# Designing a minibinder for archaeal Rpo5

The target is the archaeal DNA-directed RNA polymerase subunit Rpo5.

Target sequence: MSSEETLVEKKTKVLIKLRGYKVLNKEEIKNAISYNIKMKDKKKAILWAVTTDGTVGVAYITQLKKAMDDAKIENGIITTIGKYTHTAKSRAKQNGIELIPKIFPSFQIFDHEFVSKHELLKPEEKEEFLEDYKMQAYKLPRINASDPAIIAVGGNPGDIVRVIRKSKTAGKYVAYRYII

Starting binder: GRYYEGLSKEEVEYVGIILMEIFSTYDDEREIKYLVDKFAKDKPENARRLIRYMYAIRNDYEELMKILEDV

Predicted structure:
């Protein structure tokens, strides 16, 4: 019965798995599939997988915020196959709602042989890393916050990510990137 | 046509995101080229055309994003 998942459902399942979210409840609503989830830090969120193809405007943000307030949940997430308006992006940031970019993959990106493991440095690790190397973050090679691997681990601008990879010519090594 | 003409949305997504991850996380240009060539080896010509184009513009993140957002 669920053998034909929509693209937004595929993206949402990938996100849930990669971030380690636990689905507490799932229901279809008008224009979305609504998930109540528990995040790794035990906080709850409402995730709406938008089921329409169109651009996500501020109305979705307002409606999700209302659902969050009614449920006393402070975190919201939207997944979509469309784009977001500038107003939607601004309003979401103000209301604790994360907008997952449409480019987020519908496949398990970390299962691919060419994709390296990404790990966010905890705040303590970041501080220690910068002190140990006597370096400022701007000197690190950069990776965009919109990069699918960064979205997958929940990285934000200003974070440092550890990239762990094997090279057939150089063997295993670790590289660091500053998220912008 | 566009360099991704004849590819499905999923095919462009798959090719594009894998390449973006290679470009964003590897530093050695010889290793990048090796991985790109290895990735392209078993792909049909329309996918190889997209791969060649993305490799050519690999340092232009905004243009790479346009390809993925146009899908």
């Amino acid at each position: 019965m669920s053998s034909e998942e929509t693209l937004v459902e595929k993206k949402t399942k990938v996100l849930i798995k990669l971030r380690g979210y636990k689905v507490l409840n799932k229901e279809e609503i008008k224009n979305a599939i609504s998930y109540n989830i528990k995040m790794k830090d035990k906080k709850k969120a409402i995730l709406w997988a938008v089921t329409t193809d169109g651009t996500v405007g501020v109305a979705y943000i307002t409606q999700l915020k209302k659902a969050m307030d009614d449920a006393k949940i402070e975190n919201g997430i939207i997944t979509t196959i469309g784009k977001y308006t500038h107003t939607a992006k601004s309003r979401a940031k103000q209301n604790g709602i994360e907008l997952i970019p449409k480019i987020f993959p519908s496949f398990q990106i970390f299962d691919h042989e060419f994709v390296s493991k990404h790990e966010l440095l905890k705040p303590e690790e970041k501080e220690e890393f910068l002190e140990d190397y006597k370096m400022q973050a701007y000197k690190l090679p950069r990776i965009n916050a919109s990069d699918p691997a960064i979205i997958a681990v929940g990285g934000n601008p200003g974070d440092i990510v550890r990239v762990i990879r094997k090279s057939k010519t150089a063997g295993k090594y670790v590289a660091y990137r500053y998220i912008i | 046509g566009r360099y991704y003409e004849g590819l499905s949305k999923e095919e462009v997504e798959y090719v594009g995101i894998i390449l973006m991850e290679i470009f964003s996380t590897y530093d050695d240009e010889r290793e990048i080229k090796y991985l790109v060539d290895k990735f392209a080896k078993d792909k049909p010509e329309n996918a190889r055309r997209l791969i060649r184009y993305m490799y050519a513009i690999r340092n232009d993140y905004e243009e790479l994003m346009k390809i993925l957002e146009d899908v």

All structures and binding effects described here are computed predictions, not measurements.

1. Problem: What does E31L do in the binder's second helix? Solution: The variant is expected to be a far weaker binder, with no reliable placement on the target. E31 only grazes target K166, S167 and Y173, so its contacts explain little. Glutamate may suit these polar surroundings better than leucine.

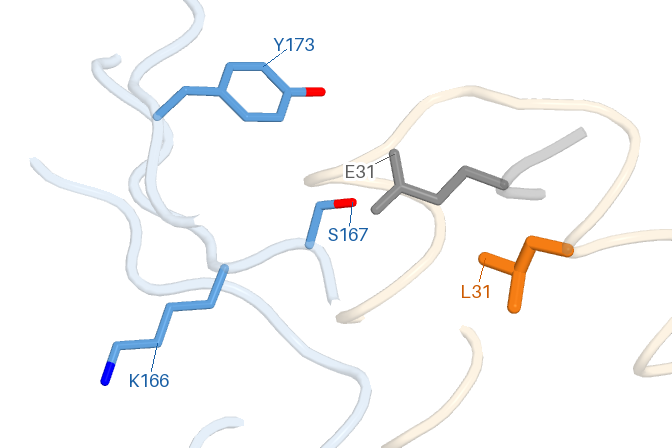
E31L overlaid on the earlier pose near target K166, S167 and Y173, with the old side chain gray, the new one orange and target residues blue. Here and below, any dashes link polar atoms that lie close in one sampled model; the text counts only contacts that most of the models share.

2. Problem: How does S24P, late in the first helix, fare? Solution: A far weaker binder is expected, and its position is uncertain. Serine rests against target I143 and hydrogen-bonds to D147, while its backbone bonds to R177. Proline lacks the hydroxyl and probably distorts the helix.

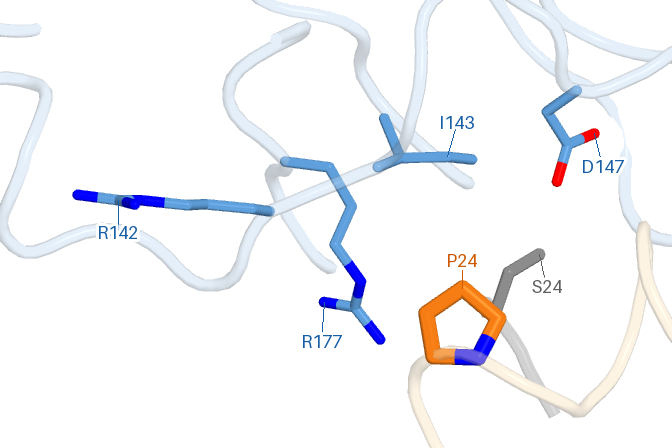
S24P overlaid on the earlier pose beside target I143, D147 and R177.

3. Problem: What follows from Y34F in the second helix? Solution: This too is expected to be a far weaker binder, without a trustworthy pose. Y34 lies against target K168, which phenylalanine could plausibly do as well, so the contacts leave the result unexplained.

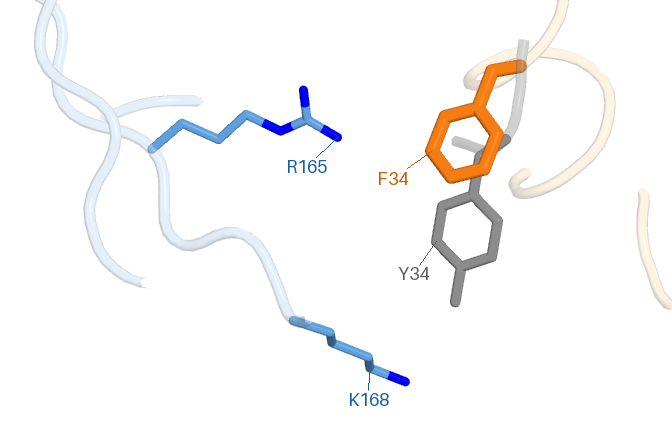
Y34F near target R165 and K168.

4. Problem: What happens with E13A/M20H, both in the first helix? Solution: The pair is expected to make a stronger binder and becomes the current lead. Alanine gives up a salt bridge to target K11, hydrogen bonds to S106 and packing along P105 to F107, and merely brushes I103. Where methionine grazed target D147 and P148, histidine hydrogen-bonds to D147. That polar pairing may outweigh the losses, but neither edit is tested alone.

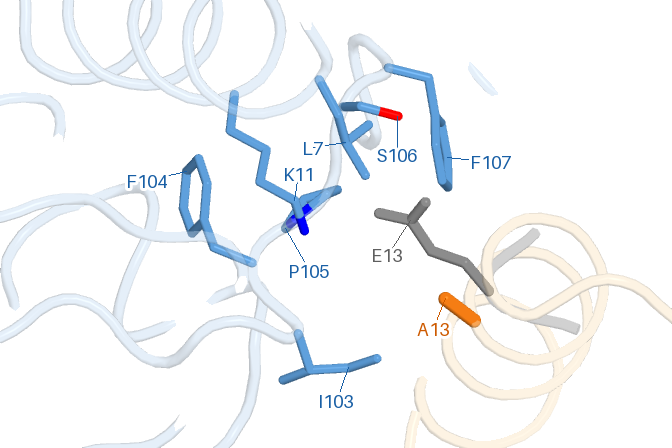
E13A near target K11, I103, P105, S106 and F107.

5. Problem: How does E31V affect the current lead? Solution: It is expected to be a far weaker binder, with no dependable docking. E31 now only skims target S167 and A170. Since leucine also fares poorly, this position probably dislikes hydrophobic side chains.

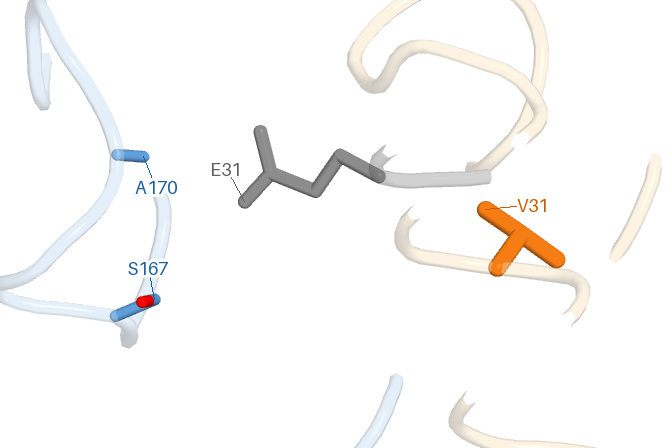
E31V overlaid on the earlier pose near target S167 and A170.

6. Problem: What comes of E21D/E69F, in the first and fourth helices? Solution: The expectation is a far weaker binder whose placement is unresolved. E21 packs against target V115 despite the nearby negative charge of D147, and aspartate keeps the charge with less reach. Phenylalanine replaces a glutamate lightly touching target K83 and K102. Either edit could be responsible.

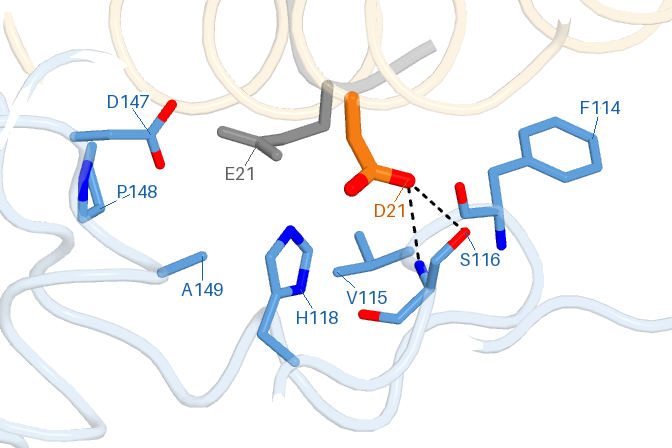
E21D near target V115, D147 and A149.

7. Problem: What about I18N/E21W in the first helix? Solution: This variant is expected to be a far weaker binder and cannot be placed reliably. I18 lies against target F107 and H112, rings that probably suit it better than polar asparagine. Tryptophan may also crowd the space E21 occupies beside target V115.

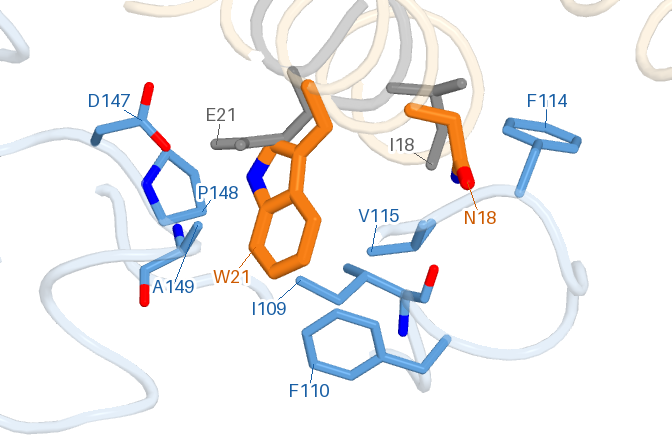
E21W and I18N near target F114, V115 and D147.

8. Problem: What is the effect of S24G/D27L, in the first helix and the following loop? Solution: A far weaker binder is expected, with no convincing pose. S24 now only brushes target I143, D147 and R177, but glycine may loosen the helix. Leucine cannot make D27's salt bridges to target R165 and R177. The two effects cannot be separated.

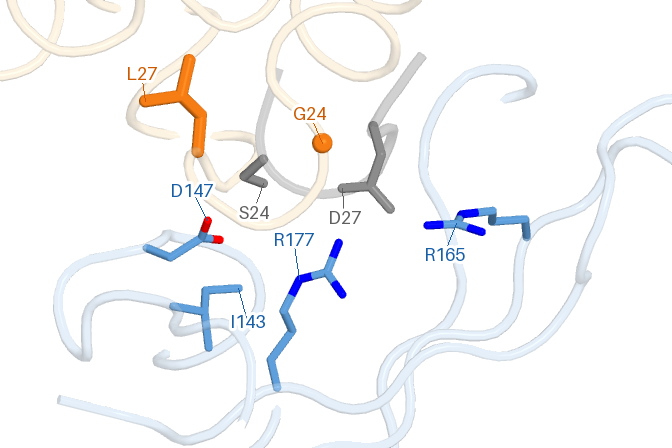
S24G and D27L overlaid on the earlier pose near target D147, R165 and R177.

9. Problem: What does Y61F do in the fourth helix? Solution: It is expected to be an about equally strong binder, and the current lead stays. The ring still packs against target N144 but loses the hydrogen bond to S146, while binder T25 gains one to S116. The hydroxyl appears dispensable here.

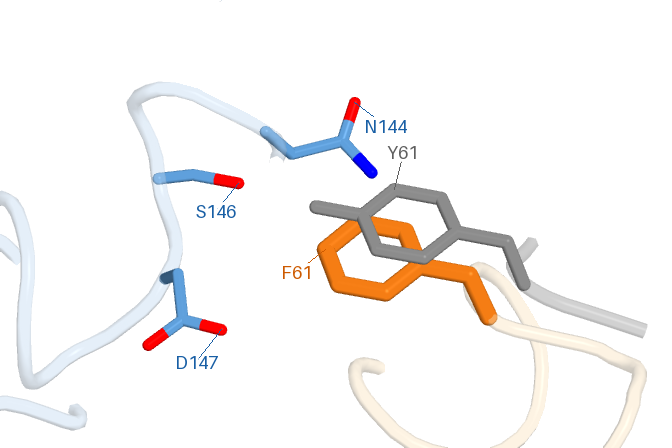
Y61F beside target N144, S146 and D147.

10. Problem: How does A13Q, in the first helix, turn out? Solution: It is expected to be a stronger binder and takes over as the current lead. Alanine only grazed target I103, whereas glutamine hydrogen-bonds to K11. Binder E10 also comes to rest against target K10. The longer polar side chain probably helps secure this end of the helix.

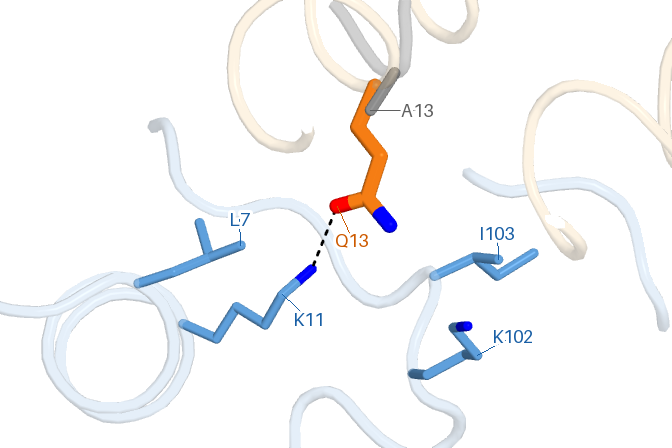
A13Q near target L7, K11 and I103.

11. Problem: What results from E10N/E21G in the first helix? Solution: The variant is expected to be a weaker binder. E10 packs against target L7 and K10 and forms a salt bridge with the lysine, while asparagine just skims both. Glycine loses E21's packing on target V115 and A149 and its hydrogen bond to the A149 backbone. Removing the like charge near D147 does not appear to repay these combined losses.

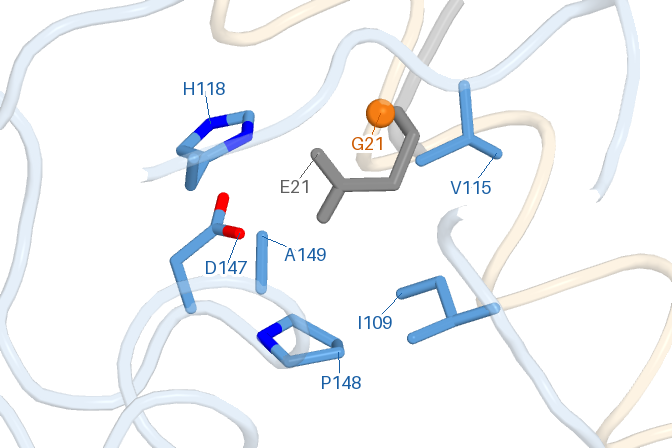
E21G near target V115, D147 and A149.

12. Problem: How does I17Y/K38L, in the first and second helices, compare? Solution: It is expected to be a far weaker binder, and its pose is in doubt. I17 nestles among target P105, F107, I109 and P148, where tyrosine may be too bulky. K38 packs against target F114 and makes a salt bridge with E113, which leucine cannot form. Both edits may contribute.

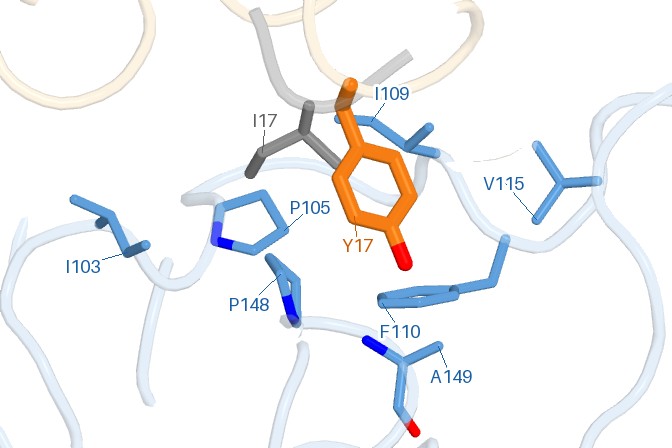
I17Y among target P105, I109 and P148.

13. Problem: What does D27S/Y61L do in the loop and fourth helix? Solution: The pair is expected to give a far weaker binder. Neither new residue keeps a steady hold on the target. D27 by now only grazes target R165, but Y61 packs against N144 and hydrogen-bonds to S146 and the D147 backbone. Since phenylalanine was tolerated earlier, losing the ring is the likelier cause.

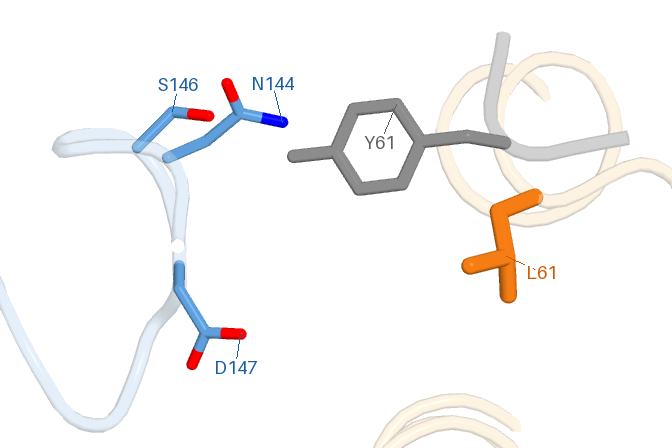
Y61L near target N144, S146 and D147.

14. Problem: And I17L/Y61N, in the first and fourth helices? Solution: Again a far weaker binder is expected. Leucine keeps target P105 and I109 but loses F107 and P148, suggesting that shape matters as well as hydrophobicity. Asparagine retains none of Y61's contacts, and binder Q13 loses its bond to target K11. Neither edit can be singled out.

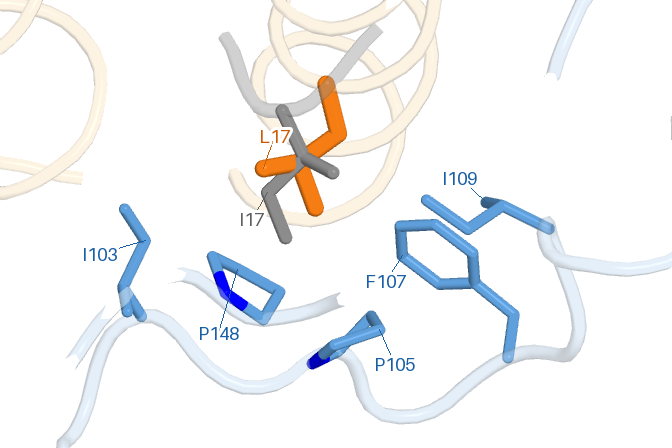
I17L near target P105, F107, I109 and P148.

15. Problem: What follows from E10N/K38R, in the first and second helices? Solution: This is expected to be a weaker binder. Arginine preserves the salt bridge to target E113 and the packing on F114. Asparagine forfeits the salt bridge to target K10, and binder Q13 lets go of K11. Together with step 11, this points toward E10N, though it is never tested alone.

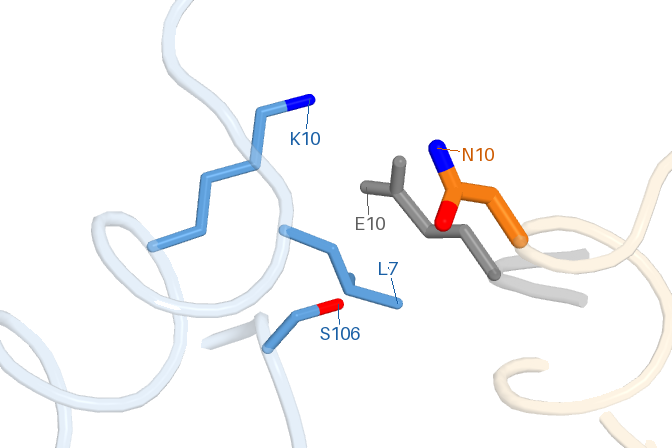
E10N near target L7, K10 and S106.

16. Problem: How does I18R/D27Y, in the first helix and loop, fare? Solution: A far weaker binder is expected, with no credible placement. I18 now lies against target F107, H112 and F114, an aromatic patch that probably disfavors charged arginine as it may asparagine. Tyrosine replaces D27's slight contact with target R165, and its share of the effect is unknown.

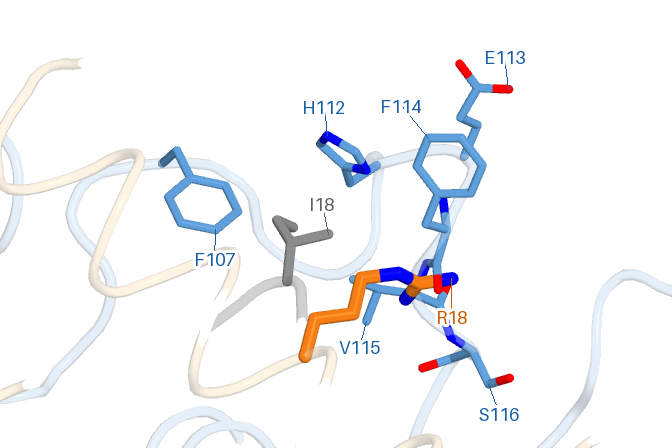
I18R overlaid on the earlier pose near target F107, H112 and F114.

17. Problem: What happens with E10Y/L68T, in the first and fourth helices? Solution: The variant is expected to be a far weaker binder. Position 10 leaves target L7 and K10, losing its salt bridge, and packs against I103 and P148, which suggests that the binder has shifted. Threonine loses L68's light contact with those same residues. Either edit could drive the change.

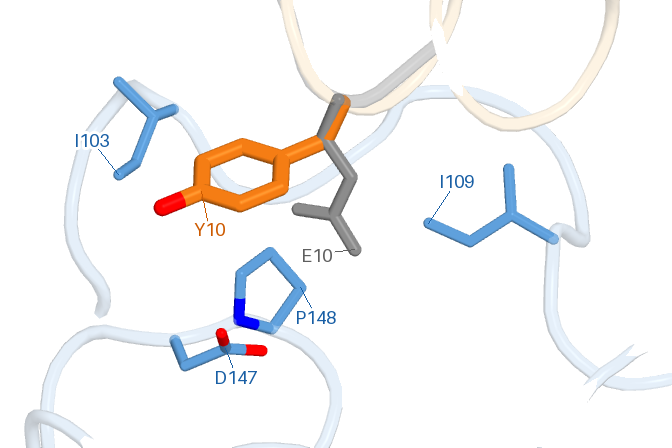
E10Y near target I103 and P148, with the earlier binder overlaid on the new pose.

18. Problem: What does I17F do in the first helix? Solution: It is expected to be a far weaker binder. The ring keeps target I109 and P148 but trades P105 and F107 for F110 and V115. Binder E10, Q13 and I18 lose their contacts with target K10, K11 and F107, respectively. The larger side chain probably displaces the helix.

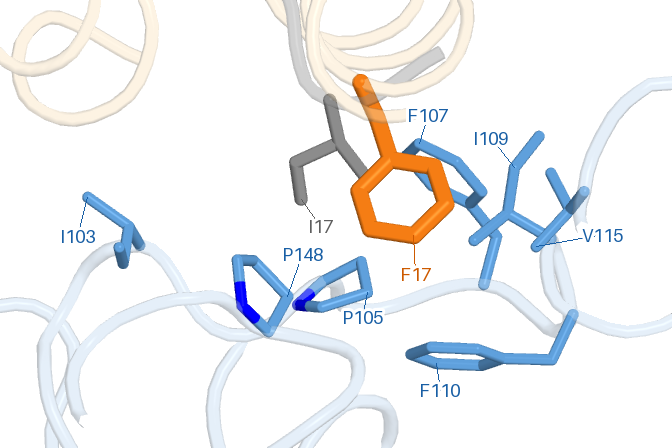
I17F among target P105, F107, I109, F110, V115 and P148.

The best design is the current lead from step 10, carrying E13Q/M20H relative to the start. It is expected to be a far stronger binder than the starting design, and its interface is predicted with confidence.

Final binder: GRYYEGLSKEEVQYVGIILHEIFSTYDDEREIKYLVDKFAKDKPENARRLIRYMYAIRNDYEELMKILEDV

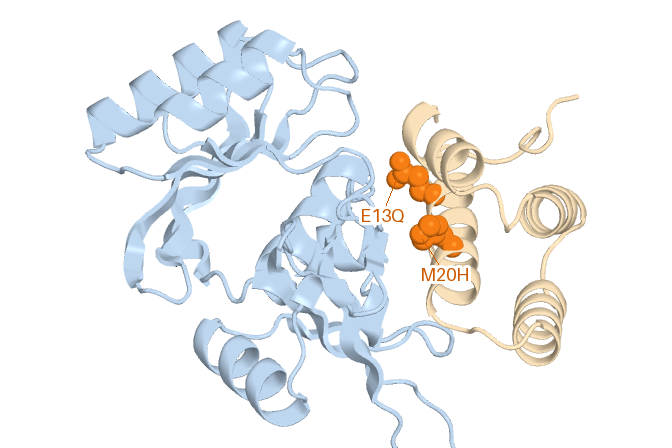
The final complex, with the target pale blue, the binder pale orange and side chains that differ from the start as orange spheres.

The predictions favor a closely fitted hydrophobic center. Binder I17 sits among target P105, F107, I109 and P148, while binder Y14, I18, I22, L35 and F39 together cover target F107, H112 and F114. Around this center they favor an acid at binder position 10 for target K10, glutamine at 13 for K11, histidine at 20 for D147 and a positive side chain at 38 for E113. Binder E21 reaches target V115 and A149, and the backbone of S24 and T25 bonds to target R177 and R165. Position 61 appears to need an aromatic ring against target N144.

Single edits argue against phenylalanine at binder positions 17 and 34, proline at 24 and hydrophobic residues at 31. Paired edits suggest, less firmly, avoiding polar or charged residues at 18 and keeping E10, E21 and D27.